The target was a DUF4440 domain-containing protein from an Acidobacteriota bacterium, possibly just one domain of the full protein.

Target sequence: MNTHEELLAALDAWKNAMISKDAAALDAVLHPDLAYSHSDAKHENKDDVISKASRPGGAQKIEFSNVVVRDYGNAGFVKADVDYTNRKDDVDSIAYLNVLHVFVKDNGAWRMVARQAVRRPH

The site lay mostly on its β-strands, where nonpolar F77, L100 and V102 mixed with charged R70 and K79, and included a loop carrying Y72 and N74. The binder was a helical minibinder of 63 residues.

Starting binder: MASEEDREFLQSLTDDEAEILFQAFAPALKKDPNSKNLRKVLSDMADTVDNEEVKEMYSKMFS

Folding the sequences together gives this model.
Amino acid sequence: MNTHEELLAALDAWKNAMISKDAAALDAVLHPDLAYSHSDAKHENKDDVISKASRPGGAQKIEFSNVVVRDYGNAGFVKADVDYTNRKDDVDSIAYLNVLHVFVKDNGAWRMVARQAVRRPH
Amino acid sequence: MASEEDREFLQSLTDDEAEILFQAFAPALKKDPNSKNLRKVLSDMADTVDNEEVKEMYSKMFS
């Protein structure tokens, strides 16, 4: 699998771990130094992301489009439009975002080390 | 060795994206100072960022 495909697989692994609320899967795909930034400028670290994902509701569906991948060997980026379906108090809502996902390859595994979201027109 | 595509991608990043990239990669470079790839991406960012405060942050990495 080439680096482009590996970065897309890492993004998919993060998506699946968020939806499944699987803390061990999240621990595996998230870098210890993760800086996770929301469209409202709220910042979270790895422990914050895992803690929130363990709560009821949360991410139901994460859909990528207009995907751009750039790699620097053991570092890489996936920037995409994201339709993020979230559930709170049994109510689903969709955030329409453009998101930069930043990865590093650490001991043979790609881990998300930064994520920055902004809202996009829809 | 910034290709045209790499420069275009980095130039497209917002100031907030450039800042979070620095927050992620600067500590990573400190833990792995011999990483050519991390050094290259941070150097390319220092060359491409227009915002002076963000550019100064990147540039201090290499002073």

All structures and binding effects described here were computed, and none was measured in a laboratory. Each variant swapped one or two binder residues and was compared with the incumbent, the best design so far.

## Variant 1: N37K

N37K was predicted to improve binding. In the binder's third helix, N37 had hydrogen-bonded to the target's N74 and Y72 backbone. Lysine gave up those bonds but still packed on Y72, while binder A28 gained a backbone hydrogen bond to target N74. Lysine's long, flexible chain may have suited the loop better, and this variant became the incumbent.

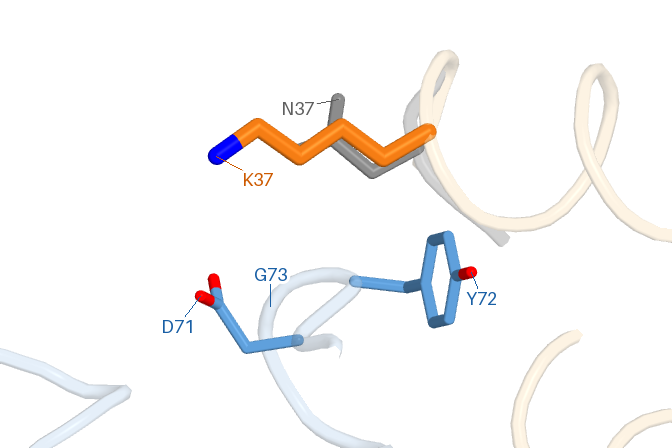
N37K near target D71, Y72 and G73, with the old binder laid onto the new pose, the old side chain gray, the new one orange and target residues blue. These views use one predicted model apiece and draw its polar contacts as dashes; the description keeps to bonds found in a majority of the models.

## Variant 2: V41E

V41E was predicted to be very harmful. Valine, in the third helix, had packed on target Y72. Glutamate kept that contact and added a hydrogen bond, which probably could not repay the cost of partly burying a charge.

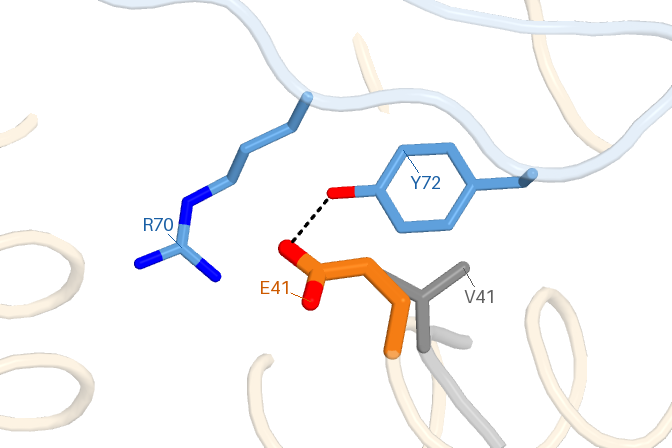
V41E with target R70 and Y72.

## Variant 3: I20V

I20V was predicted to be harmless, but offered no gain. In the second helix, isoleucine had rested on target A114, whereas the shorter valine only grazed V102, A114 and Q116. A snug fit here seemed dispensable. The incumbent kept I20.

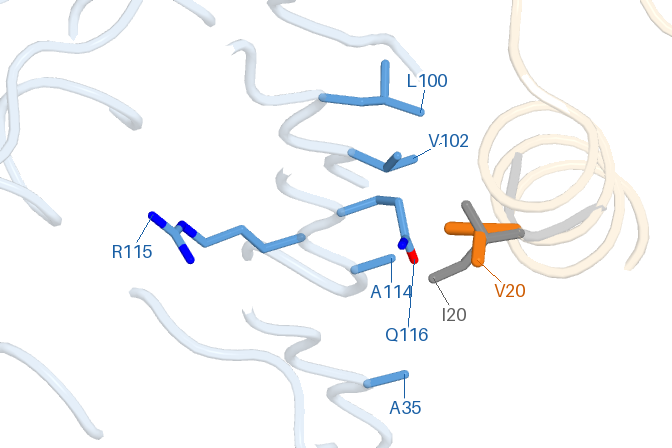
I20V with target A35, L100, V102, A114, R115 and Q116.

## Variant 4: E17H+A24L

E17H+A24L was predicted to impair binding severely. In the binder's second helix, E17 had formed a salt bridge with target K79, and A24 had sat against target V102. The variant could not be placed reliably on the target. Lost charge pairing or crowding by leucine might have been responsible, but the swaps could not be separated.

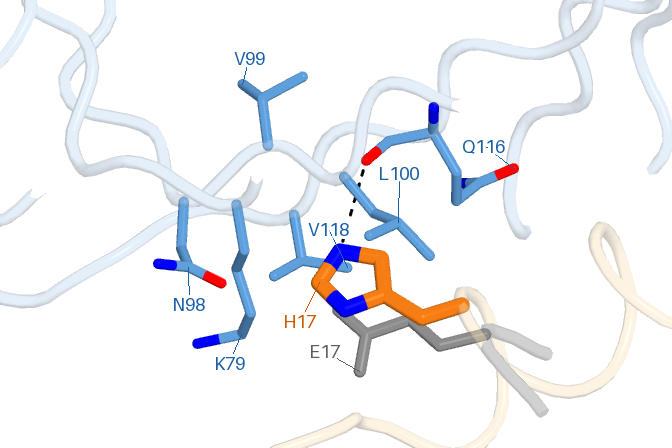
E17H with target K79, N98, V99, L100, Q116 and V118.

## Variant 5: K37V

For K37V, the prediction was strongly harmful. Valine still packed on target Y72, as lysine had, but the neighboring binder residue L38 lost touch with that ring. A short, β-branched side chain may have fitted this helical position poorly, and it lacked the polar tip of both lysine and asparagine.

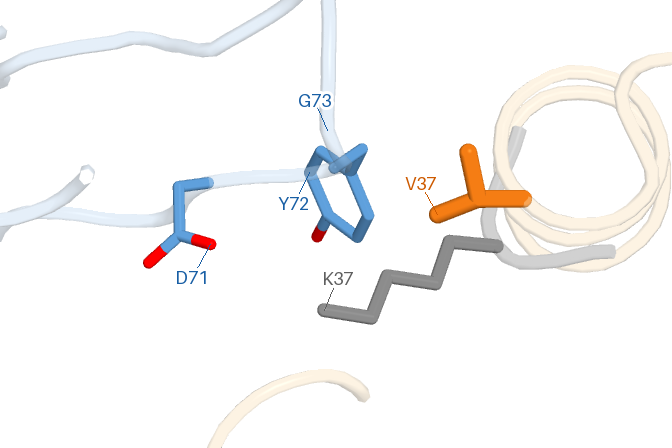
K37V with target D71, Y72 and G73.

## Variant 6: E5R+F9W

Together, E5R+F9W were predicted to leave binding about the same. In the first helix, E5 had no lasting target contact, and arginine only brushed target R70. Tryptophan kept phenylalanine's packing on target F77 but traded V68 and K79 for R70. The larger ring apparently fitted without benefit, and neither swap was kept.

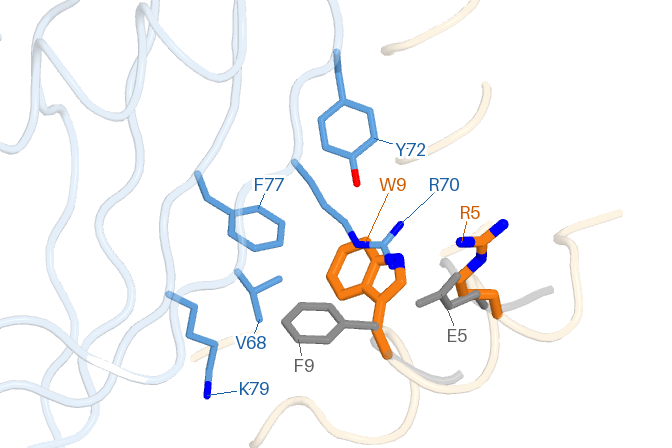
E5R+F9W with target V68, R70, Y72, F77 and K79.

## Variant 7: E17Y

E17Y was predicted to impair binding greatly. Tyrosine retained glutamate's packing on the target's L100 and Q116, lay against K79 and hydrogen-bonded to N98. However, the salt bridge to K79 was gone, and binder I20 left target A114. As the histidine variant had also hinted, the negative charge seemed hard to replace.

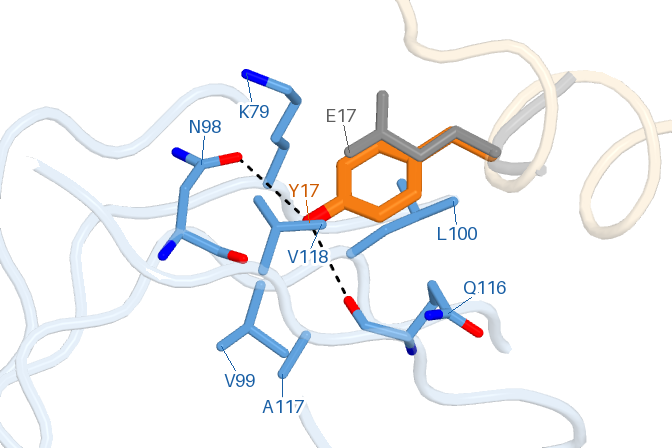
E17Y with target K79, N98, V99, L100, Q116, A117 and V118.

## Variant 8: L13E

L13E was predicted to be very harmful. Leucine, in the loop between the binder's first two helices, had packed on target K79. Glutamate formed no salt bridge or other stable contact, and binder F9, I20 and A24 each lost packing. Leucine probably helped seat both helices through nonpolar contact.

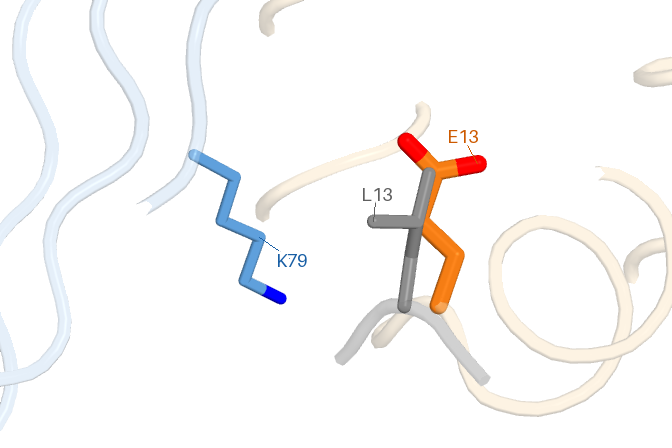
L13E with target K79.

## Variant 9: L21V+F25Y

L21V+F25Y was predicted to impair binding. In the second helix, L21 had touched target F77 and V102, but valine reached only F77. Tyrosine lost phenylalanine's contact with target Y72 while hydrogen-bonding to the backbone of target G76 and F103. Shorter reach or a buried hydroxyl could have explained the setback, and neither swap was tested alone.

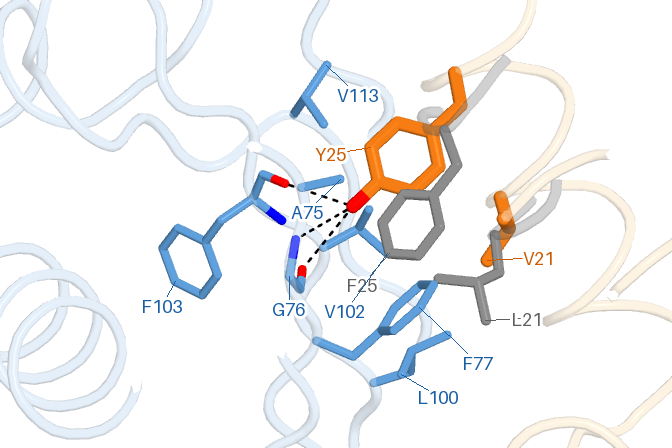
L21V+F25Y with target A75, G76, F77, L100, V102, F103 and V113.

## Variant 10: L10F+D16A

L10F+D16A was predicted to be helpful, and both swaps entered the incumbent. Position 10, in the first helix, had no persistent target contact before or after. In the second helix, alanine packed on target Q116 as aspartate had, and binder E17 gained contact with target V118. Alanine may have steadied the helix, but the contacts did not reveal which swap mattered.

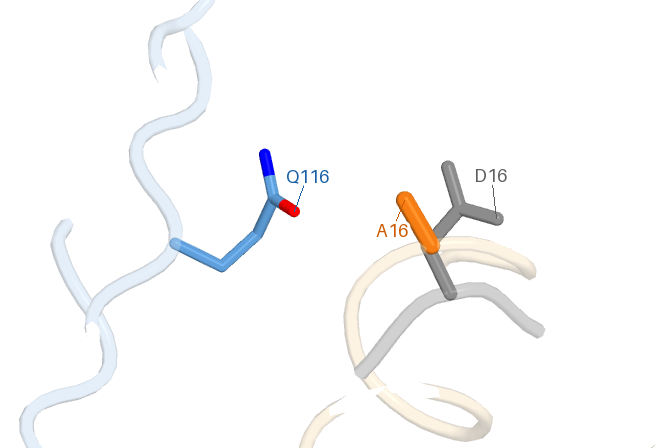
D16A with target Q116.

## Variant 11: A24Q+F25Q

With A24Q+F25Q, binding was predicted to be badly impaired. Binder Q24 left alanine's contact with target V102 and hydrogen-bonded to the backbone of target D33 and V113. Binder Q25 only skimmed the target, where phenylalanine had packed on Y72, A75, G76 and V102. Together, the polar amides were probably a poor match for this largely nonpolar patch.

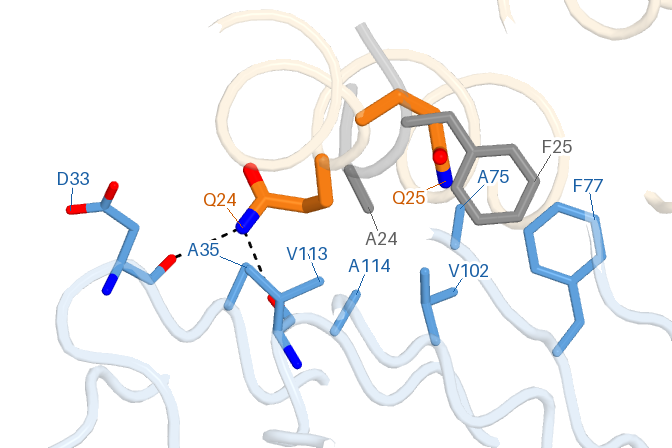
A24Q+F25Q with target D33, A35, A75, F77, V102, V113 and A114.

## Variant 12: F9L+S59R

F9L+S59R was predicted to improve binding and became the incumbent. Leucine kept phenylalanine's contact with target F77 but not with R70 or K79, and binder A28 gained packing on target V104. Position 59, in the fourth helix, stayed clear of the target. An aromatic ring at position 9 thus seemed unnecessary, though neither swap could be credited alone.

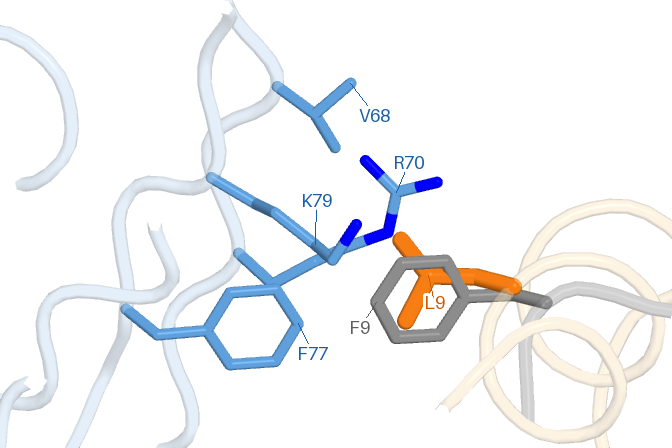
F9L with target V68, R70, F77 and K79.

## Variant 13: V41I

The prediction for V41I was harmless, with no real change in binding. Isoleucine packed on target Y72 just as valine had. Set beside the glutamate result, this suggested that nonpolar character mattered more than exact size. V41 stayed.

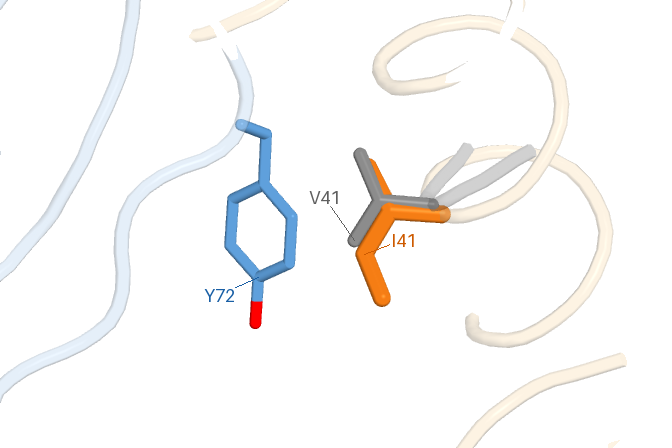
V41I with target Y72.

## Variant 14: D6P

D6P was predicted to be harmful. Aspartate, in the first helix, had formed a salt bridge with target R70, whereas proline made no sustained contact. Losing the charge pair was a likely cause, although proline, which lacks a backbone NH, may also have disturbed the helix.

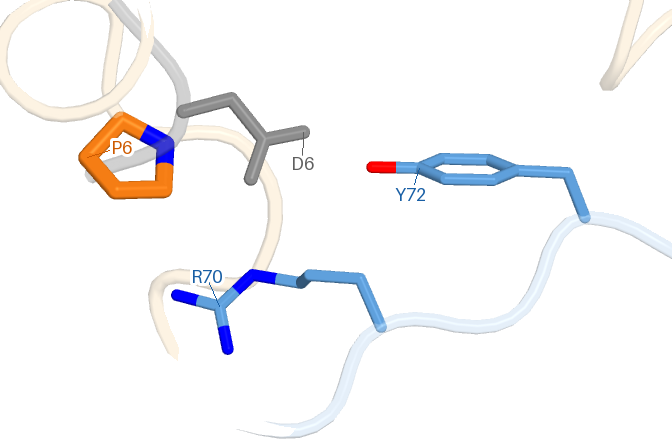
D6P with target R70 and Y72.

## Variant 15: F25L

F25L was predicted to be helpful and was carried forward. Leucine kept phenylalanine's packing on target Y72 but dropped A75 and V102. Binder L9 gained contact with target R70, and binder L38 with Y72, while binder A28 lost some packing. A smaller side chain that remained nonpolar may have let the helices settle more comfortably.

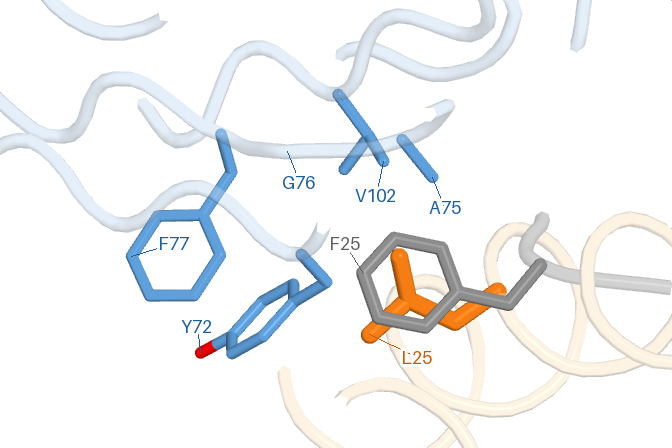
F25L with target Y72, A75, G76, F77 and V102.

## Variant 16: T14Y

T14Y was predicted to impair binding severely. Threonine, in the loop before the binder's second helix, had packed on target V118. With tyrosine, no dependable binding pose emerged, so new contacts could not explain the result. The bulky ring may have crowded the target or distorted the loop.

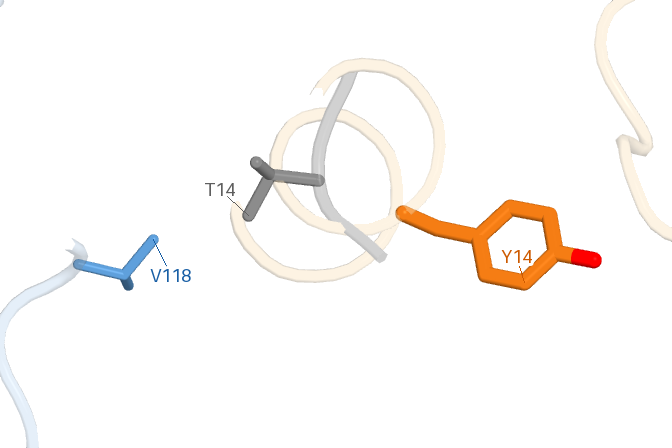
T14Y near target V118, with the variant laid onto the earlier design's pose.

## What the target wanted

The best design was variant 15, carrying F9L+L10F+D16A+F25L+N37K+S59R. It was predicted to bind far better than the start, with a confidently modelled interface.

Final binder: MASEEDRELFQSLTDAEAEILFQALAPALKKDPNSKKLRKVLSDMADTVDNEEVKEMYRKMFS

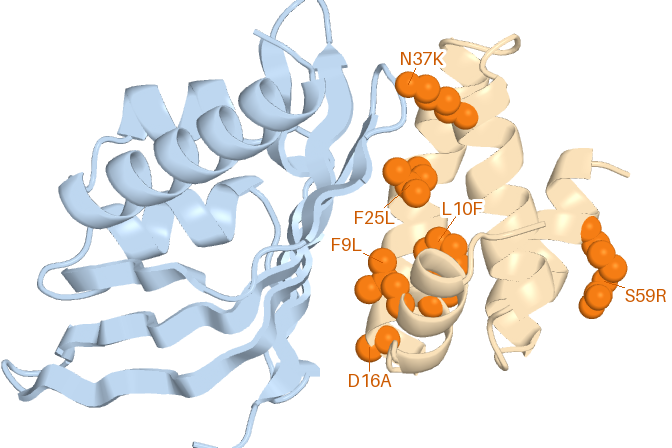
The final complex, with the target pale blue, the binder pale orange and side chains that differ from the start as orange spheres.

The predictions favored a nonpolar center with charge pairs around it. Binder L9 and L21 covered target F77, binder L21 and A24 met target V102, and binder L25, L38 and V41 gathered on target Y72. Leucine served well at binder positions 9, 13 and 25, and either valine or isoleucine at 20 and 41.

Acidic side chains were favored at binder positions 6 and 17, facing target R70 and K79. Lysine was preferred at 37, where it packed on target Y72 and, in the final model, paired with D71. Binder K31 also paired with target D106, but was never varied.

The predictions argued against glutamate at binder positions 13 and 41, proline at 6, valine at 37 and tyrosine at 14 or 17. Paired swaps also cautioned, less conclusively, against enlarging A24, shortening L21 or making position 25 polar. New hydrogen bonds did not rescue variants that gave up a salt bridge or put polar groups on nonpolar surface.